User: The target is the Gp33 late promoter transcription factor: MSDQQIAQVLTPDSFSELVLMRASQRKESILETMASVCEEYDIEEAKVKKLITPPLLSRLTAECSDARLLKGELKSKKLI
The starting nanobody, numbered sequentially along its chain, is: EVQLVESGGGLVQAGGSLRLSCVASGIISSGNTMAWYRQPPGNERDWVATIGRYLTLYADSVKGRFTVSRDNAKNTLYLQMNSLEPEDTATYYCWDRDRDIWGQGTLVTVSS

A model of the two together, with the target as the first chain:
């Protein structure tokens, strides 16, 4: 059992902020970044939906709908 | 190299149901992000649904009517389409987002 993860429980707001900030910093898709944050914090799959705020959900949905992202443009825009 | 093959399309009356399958020639896992897109005749390809390890997302136009799922033992992604409408007429494509590989598409025609 990880005491540090218990002490640093993510709220919906802090989860959304972390995902969006990290995706911007890494120049990654928001969906991929959310998955990596979930793995890092060992978040139970069934509980992830409770952490997604409406703004984060809107950003995830927009990413999926964006034709520019469909053609692999998000992956090709990885910058050092 | 992984290839994706869609099947299950056809002609169906409005209000009907179809289940599409997308079979991968290689191993896919629950950690893979897979998606369904559709291209109506004469239009751009539209997002339908995405399934990843932690989240399943649907376009507003299909929410409540379509369900994406997968069977990793069979390397197969499914799209269950209920309450079909003529506006759902399109070629449906599956996409392995992680590998950036598309299937050839399967045509769904919904008659009024």
């Amino acid at each position: 059992m990880s005491d540090q993860q218990i002490a640093q429980v993510l709220t919906p707001d802090s989860f959304s902020e972390l995902v969006l900030m990290r995706a911007s910093q890494r120049k990654e898709s928001i969906l991929e970044t959310m998955a990596s944050v979930c793995e890092e914090y060992d978040i139970e799959e069934a509980k992830v939906k409770k952490l997604i705020t409406p703004p984060l959900l809107s950003r995830l949905t927009a990413e999926c709908s964006d034709a520019r992202l469909l053609k692999g443009e998000l992956k090709s825009k990885k910058l050092i | 190299e992984v290839q994706l093959v869609e099947s299950g399309g056809g002609l169906v009356q409005a209000g009907g149901s179809l289940r599409l399958s997308c079979v991968a020639s290689g191993i896919i896992s629950s950690g893979n992000t897979m998606a369904w897109y559709r291209q109506p005749p004469g239009n751009e390809r539209d997002w339908v649904a995405t399934i990843g390890r932690y989240l399943t997302l649907y376009a507003d136009s299909v929410k409540g009517r379509f369900t994406v799922s997968r069977d990793n033992a069979k390397n197969t992604l499914y799209l269950q389409m209920n309450s079909l409408e003529p506006e759902d007429t399109a070629t449906y494509y599956c996409w392995d987002r992680d590998r950036d590989i598309w299937g050839q598409g399967t045509l769904v025609t919904v008659s009024s």

Expert: All structures and binding changes here are computational predictions, unconfirmed by measurement.

User: Is the binder swap Thr33Ile worth synthesizing if my goal is tighter binding?

Expert: Yes, likely worth it: predicted binding improves. In CDR1, Thr33 only grazes the target's Leu31, whereas isoleucine rests against it, plausibly because a larger, nonpolar side chain suits a leucine neighbor. The binder's Trp47 also gains contact with target Ser65. This becomes the best design so far.

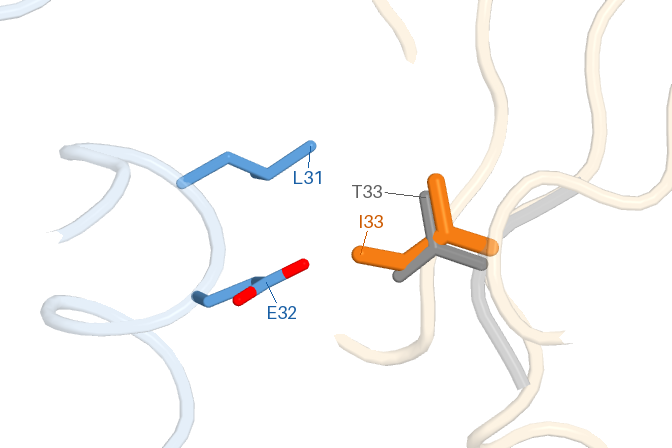
Thr33Ile beside Leu31 and Glu32, with the old side chain gray, the new one orange and target residues blue. Dashes in these pictures mark polar contacts in a single prediction; the text goes by what most predictions agree on, which may be fewer bonds.

User: Building on that, is Leu57Tyr affinity-enhancing, affinity-reducing or neutral?

Expert: Strongly affinity-reducing, by prediction. The binder's Leu57, in CDR2, makes a hydrophobic contact with the target's Leu60. With tyrosine, no reliable binding arrangement emerges, so crowding by the bigger ring is only a guess. Leucine stays.

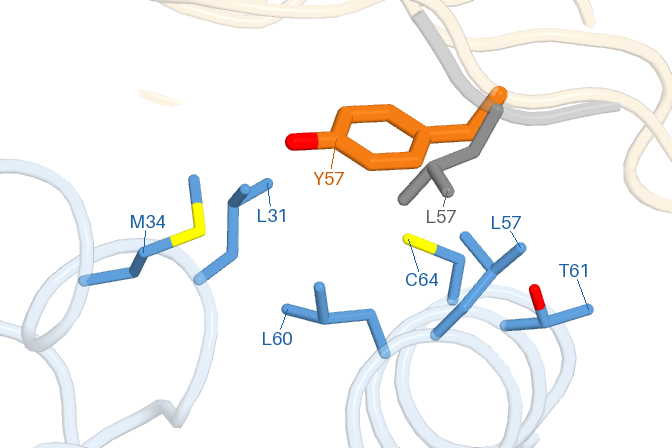
Leu57Tyr laid onto the earlier pose, near target Leu57, Leu60 and Thr61.

User: Does Leu55Thr+Tyr58Trp+Arg97Lys cost us anything in binding?

Expert: Yes, a great deal of predicted binding is lost. In the best design so far, CDR2's Leu55 nestles against target Met34 and Ile52, while Tyr58 skims Thr61. Arg97, in CDR3, hydrogen-bonds to target Ser29, forms salt bridges with Glu32 and Glu63, and touches Leu69.

The variant docks differently: Thr55 hydrogen-bonds to target Glu17 and lies against Leu18 and Met21, Trp58 brushes Asp3, and Lys97 finds no lasting partner. No single swap can be blamed, and none is kept.

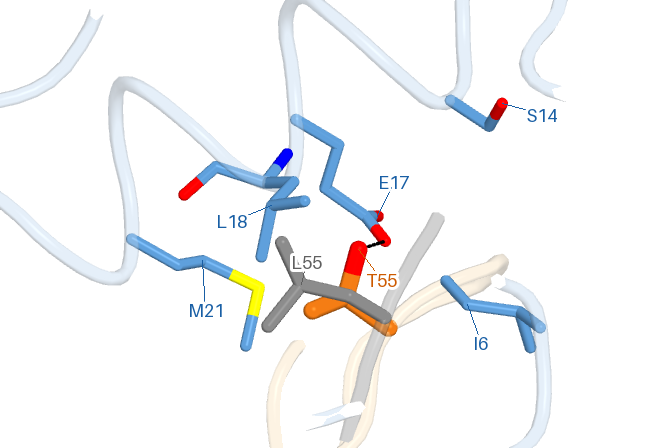
Leu55Thr near target Glu17, Leu18 and Met21, with the old binder laid onto the new pose.

User: With Ile33Gly+Leu55Ile+Arg97Val, would the binder hold on more firmly?

Expert: No, far less firmly in the model. Ile55 still reaches the target's Met34 and Ile52, but Gly33 nearly loses Leu31, and valine makes none of Arg97's polar links. The binder shifts, and its Tyr37 leaves target Leu70. Removing both hydrophobic bulk and charge may explain the drop, though their shares are unknown. The set is discarded.

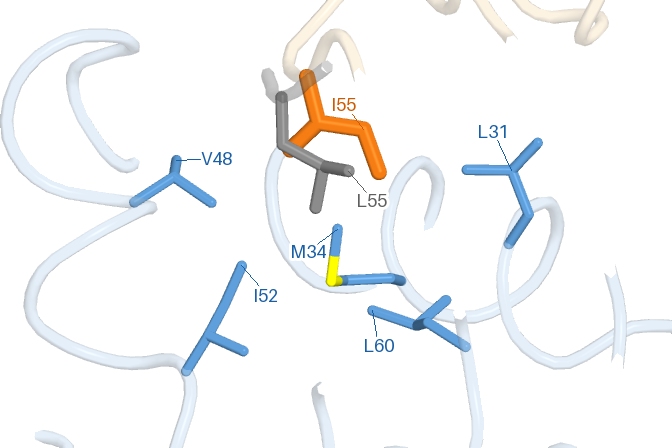
Leu55Ile among target Met34, Val48 and Ile52.

User: Would Arg53Pro+Tyr54Phe+Arg97Ser help or hurt the interaction?

Expert: It is predicted to hurt badly. CDR2's Arg53 forms a salt bridge with the target's Glu45, which uncharged proline cannot do. Tyr54 lies across target Ala35, Cys38, Glu45 and Val48; phenylalanine keeps Ala35 and Cys38 but trades the rest for Glu39. Ser97 has no stable contact, and the binder moves. Losing both arginines beside an acidic surface is a plausible cause. Nothing carries forward.

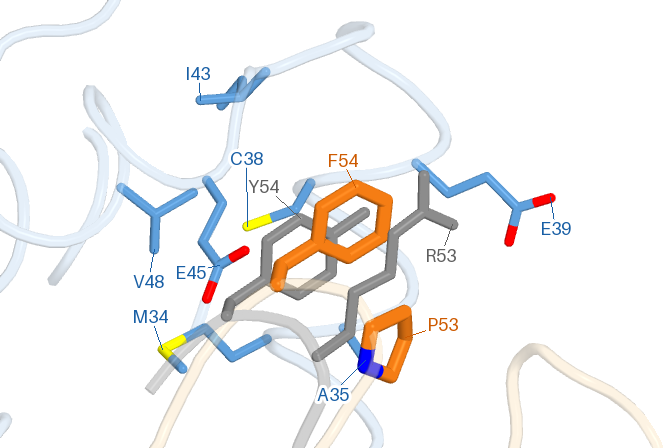
Tyr54Phe and Arg53Pro near target Ala35, Cys38, Glu39 and Glu45.

User: After Tyr58Thr+Arg97Thr+Asp98Gly, how well does this binder bind?

Expert: Much less well, according to the prediction. Gly98 removes a negative charge that sits close to the target's Glu32, which ought to ease repulsion. However, Thr97 merely brushes Glu32, without arginine's salt bridges, and Thr58 loses the faint touch on target Thr61. In the shifted pose, the binder's Tyr37 and Trp102 leave target Leu70. Any relief seems outweighed, and the swaps are dropped.

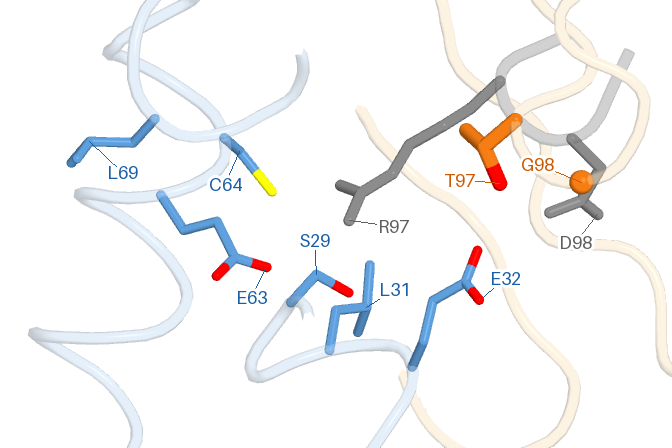
Arg97Thr and Asp98Gly near target Ser29, Glu32 and Glu63.

User: Is Arg97Glu alone worth making for tighter binding?

Expert: No, it is predicted to bind far worse. The swap reverses the charge facing the target's Glu32 and Glu63, presumably turning attraction into repulsion. The binder settles in another pose, where Glu97 pairs with target Arg59. A new salt bridge need not compensate for abandoning the original arrangement. Arg97 stays.

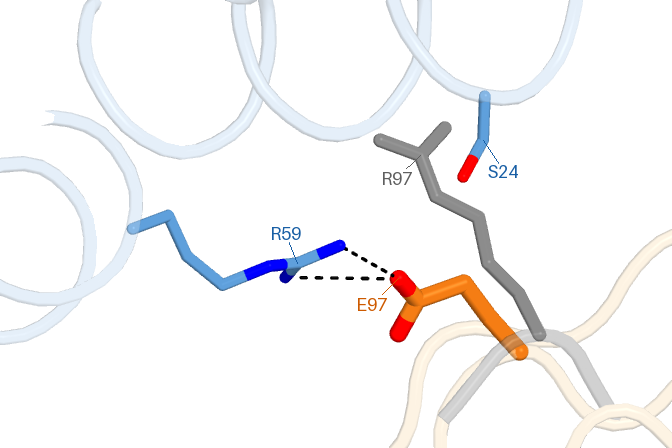
Arg97Glu near target Ser24 and Arg59, with the old binder laid onto the new pose.

User: How would you classify Leu55Tyr?

Expert: As sharply affinity-reducing in the prediction. Tyrosine keeps the target's Met34, adds Ala35 and Leu31, and hydrogen-bonds to Leu31's backbone, but gives up Ile52. The binder shifts, separating its Tyr37, Trp47 and Thr50 from target Leu70, Ser65 and Cys64, respectively. The ring probably fits leucine's niche poorly, so local gains cost contacts elsewhere. Leu55 remains.

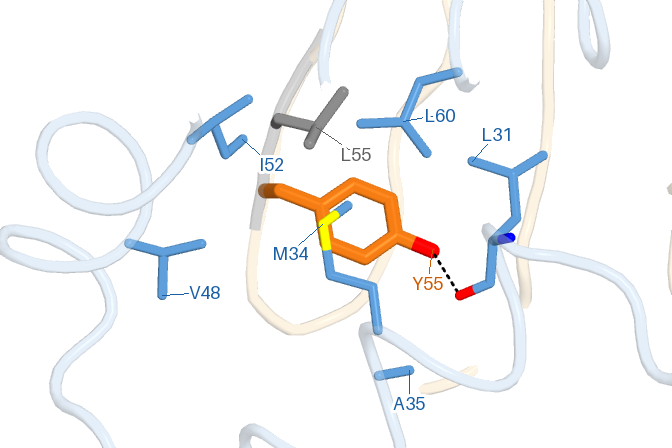
Leu55Tyr among target Leu31, Met34, Ala35 and Ile52.

User: Is there a binding cost to Arg53Pro+Tyr54Lys+Trp95Tyr?

Expert: Yes, a large predicted one. Pro53 touches target Ala35 and Glu39 but forfeits the Glu45 salt bridge. Lys54 pairs with target Asp42 instead of covering the Ala35, Cys38 and Val48 patch. In CDR3, Trp95 lies against target Leu69 and Leu70, whereas Tyr95 only skims Lys71. The displaced binder gains hydrogen bonds from Thr56 to target Glu45, but these polar links apparently cannot replace the lost aromatic packing. The set is dropped.

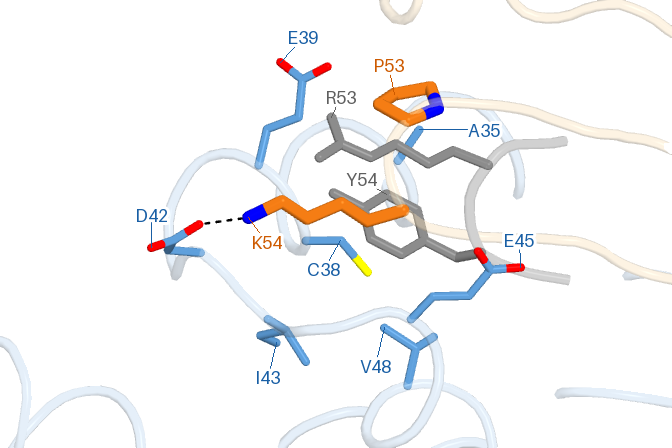
Tyr54Lys and Arg53Pro near target Ala35, Glu39, Asp42 and Glu45.

User: Would Arg97Ala give a firmer hold?

Expert: No, the computed hold is far weaker, and the binder cannot be placed with confidence. Alanine lacks the reach and charge that link Arg97 to the target's Ser29, Glu32 and Glu63. This lone swap suggests that the position needs to contribute attraction as well as avoid repulsion. It is not kept.

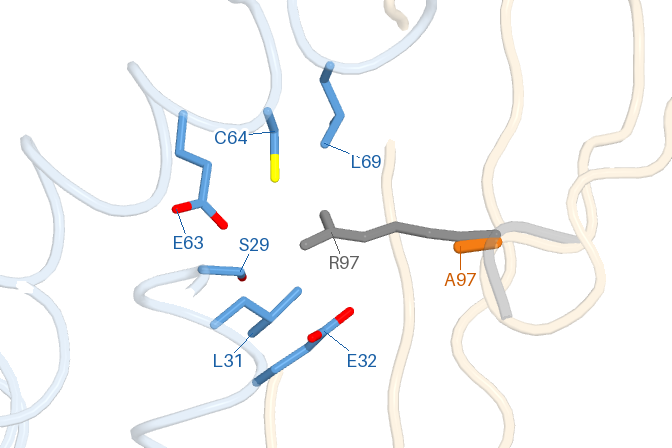
Arg97Ala laid onto the earlier pose, near target Ser29, Glu32 and Glu63.

User: Does Leu55Arg+Trp95Gly+Asp98Asn help or hurt?

Expert: It hurts severely in the prediction, leaving no dependable complex to inspect. Judging from the old contacts, Arg55 would bring charge to the target's nonpolar Met34 and Ile52, and Gly95 would remove the ring against Leu69 and Leu70. Either might swamp any benefit from neutralizing Asp98 near target Glu32. None is adopted.

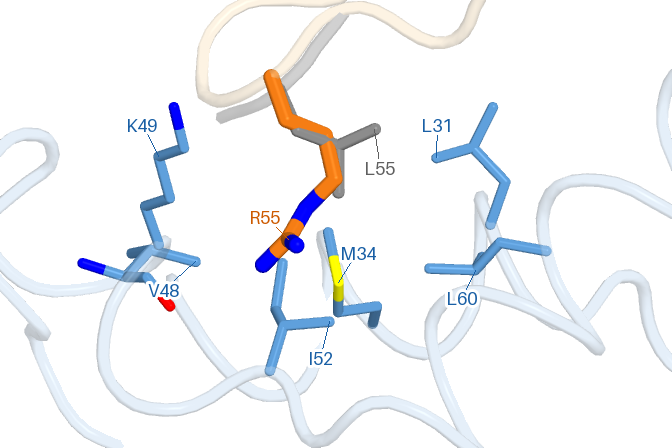
Leu55Arg laid onto the earlier pose, near target Met34, Val48 and Ile52.

User: How well does it bind after Thr50Pro?

Expert: Probably far less well, with no trustworthy pose predicted. Thr50, at the start of CDR2, rests against the target's Cys64. Proline restricts the backbone and lacks an amide hydrogen, so it may distort the strand supporting this loop, although no contacts are available to confirm that. Thr50 stays.

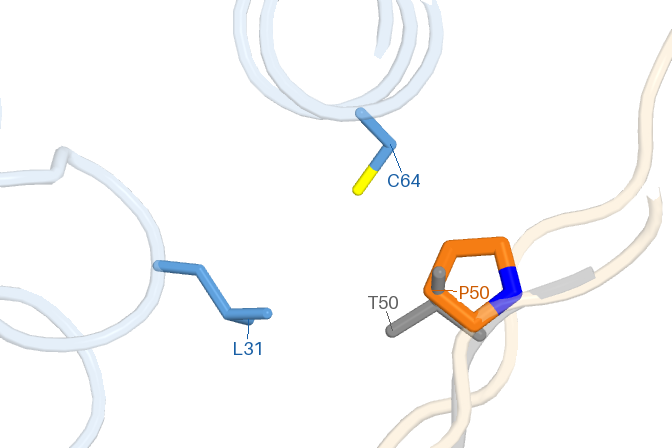
Thr50Pro laid onto the earlier pose, near target Leu31 and Cys64.

User: Is Gly31Ser+Asn32Asp+Tyr54Trp worth synthesizing?

Expert: No, it is expected to bind worse. The binder's CDR1 positions 31 and 32 make no lasting contact before or after. Trp54 keeps tyrosine's partners and adds target Glu39, yet Thr50 loses target Cys64, and Trp95 and Arg97 lose Leu69. The larger ring might disturb the fit, or Asp32 might be unwelcome near an acidic surface; this trial cannot separate them. The best design so far stands.

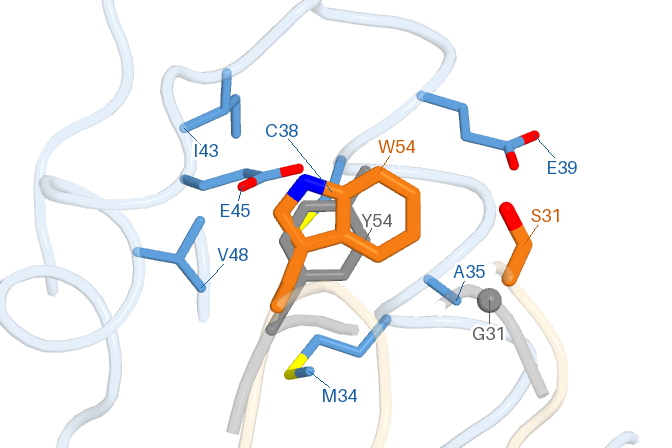
Tyr54Trp and Gly31Ser, with target Ala35, Cys38, Glu39, Glu45 and Val48.

User: Is Tyr54Phe+Thr56Glu+Arg97Lys enhancing, reducing or neutral for affinity?

Expert: Strongly reducing, as modelled. CDR2's previously unengaged position 56 gains a salt bridge to target Lys49, but Phe54 loses Ala35. Lys97 keeps the Glu32 salt bridge while losing Ser29, Glu63 and Leu69, and it approaches the target's like-charged Lys71. The binder also slides, taking Thr50 off target Cys64. The losses seem to outweigh the new bridge, and the set is dropped.

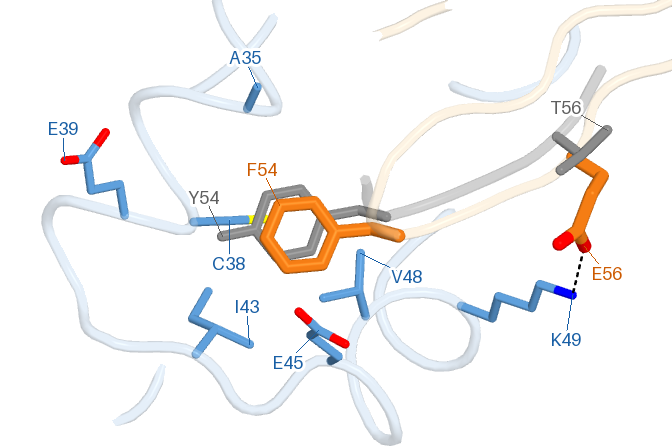
Tyr54Phe and Thr56Glu near target Cys38, Glu45, Val48 and Lys49.

User: Does Gly31Ser+Arg97Lys+Asp98Arg cost any binding?

Expert: No, it gains predicted binding. Ser31 lightly touches the target's Glu39. Lys97 rests against target Glu32 without arginine's salt bridges, and Arg98 has no fixed partner. The pose shifts: binder Gln3, Ile33 and Tyr37 gain target Lys77, Glu32 and Leu69, respectively, while Trp95 and Trp102 leave Leu70 and Trp47 leaves Ser65.

These exchanges do not clearly explain the gain. Replacing the repelled Asp98 while keeping position 97 positive may suit this acidic region, but no swap is tested alone. Together they give the new best design so far.

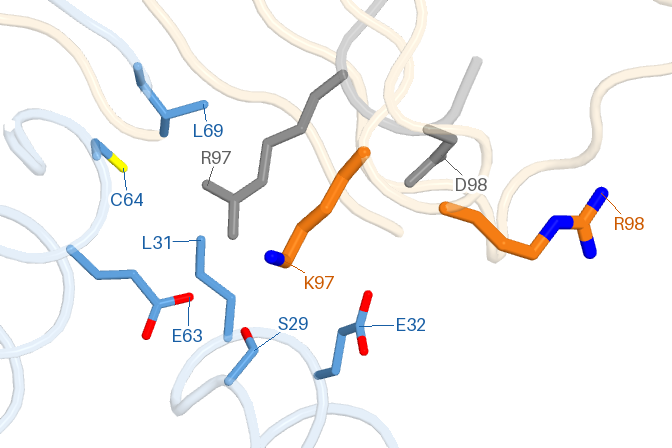
Arg97Lys and Asp98Arg near target Leu31, Glu32 and Glu63.

User: From there, would Trp95Ile make the hold firmer?

Expert: No, it is predicted to be weaker. Trp95 still lies against the target's Leu69, which the smaller isoleucine does not reliably reach. As the binder shifts, its Gln3 loses target Lys77 and its Glu44 loses a salt bridge to Lys71. Being hydrophobic seems insufficient here without tryptophan's size and shape. Trp95 stays.

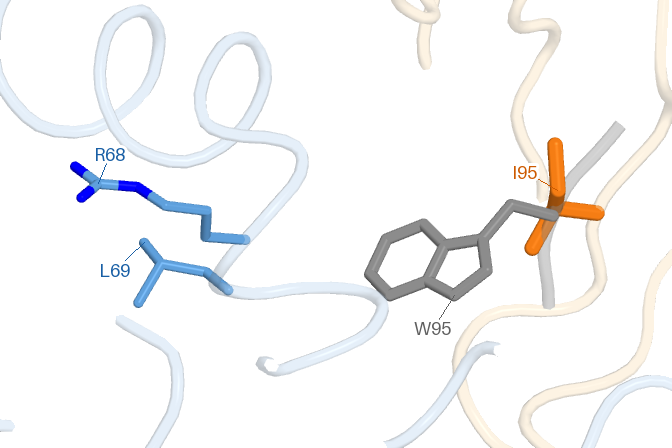
Trp95Ile beside target Arg68 and Leu69.

User: Would Tyr54Ile+Leu57Gln+Ile101Val help or hurt?

Expert: It is expected to hurt greatly, and no credible pose is found. Ile54 removes the ring spanning target Ala35, Cys38, Glu39, Glu45 and Val48, while Gln57 puts a polar group where leucine meets target Leu60. CDR3's Ile101 only brushes target Lys75 and Lys78, so the CDR2 swaps are likelier causes, though that is an inference. The set is not kept.

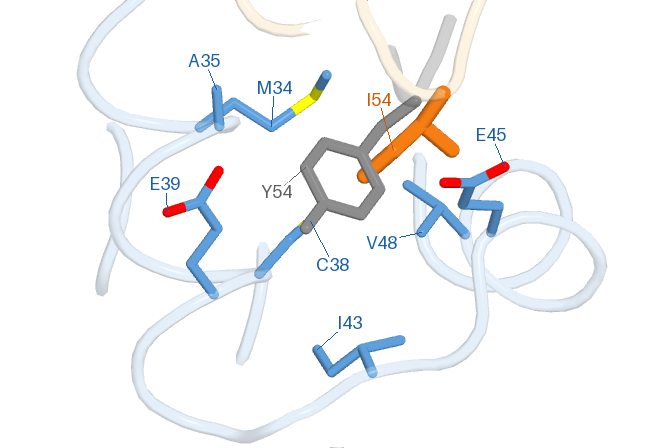
Tyr54Ile laid onto the earlier pose, near target Ala35, Cys38, Glu45 and Val48.

User: Which design is best overall?

Expert: The one carrying Gly31Ser+Thr33Ile+Arg97Lys+Asp98Arg, which is predicted to bind far better than the start and has a confidently modelled interface.

Its sequence is: EVQLVESGGGLVQAGGSLRLSCVASGIISSSNIMAWYRQPPGNERDWVATIGRYLTLYADSVKGRFTVSRDNAKNTLYLQMNSLEPEDTATYYCWDKRRDIWGQGTLVTVSS

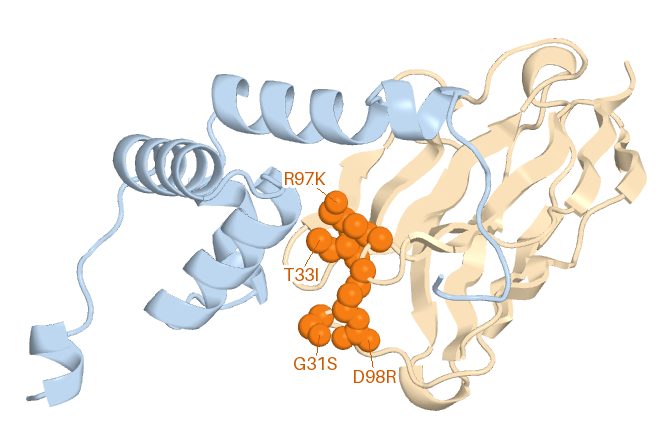
The final complex, with the target pale blue, the binder pale orange and side chains that differ from the start as orange spheres.

User: What does this target want from a binder?

Expert: The predictions favor well-fitted hydrophobic side chains along its helices: Ile33 against target Leu31, Leu55 against Met34 and Ile52, Leu57 against Leu60, and the large Trp95 against Leu69. Tyr54 covers the patch around target Cys38, and Thr50 meets Cys64, although Tyr54 is never varied alone.

They also favor positive charge facing the acidic residues: Arg53 at target Glu45, and a long basic side chain at 97 near Glu32. Lysine there improves predicted binding only in the combination with Ser31 and Arg98.

The framework contributes too, though no swap tests it. Binder Tyr37 and Trp47 meet target Cys64, Glu44 pairs with Lys71, and Arg45 and Trp102 hydrogen-bond to the target backbone between Leu69 and Lys75. CDR3's Asp100 adds salt bridges to target Arg68 and Lys75.

The predictions disfavor tyrosine at binder positions 55 or 57, proline at 50, isoleucine at 95, a small or acidic residue at 97, and new polar contacts that come at the expense of the existing hydrophobic fit.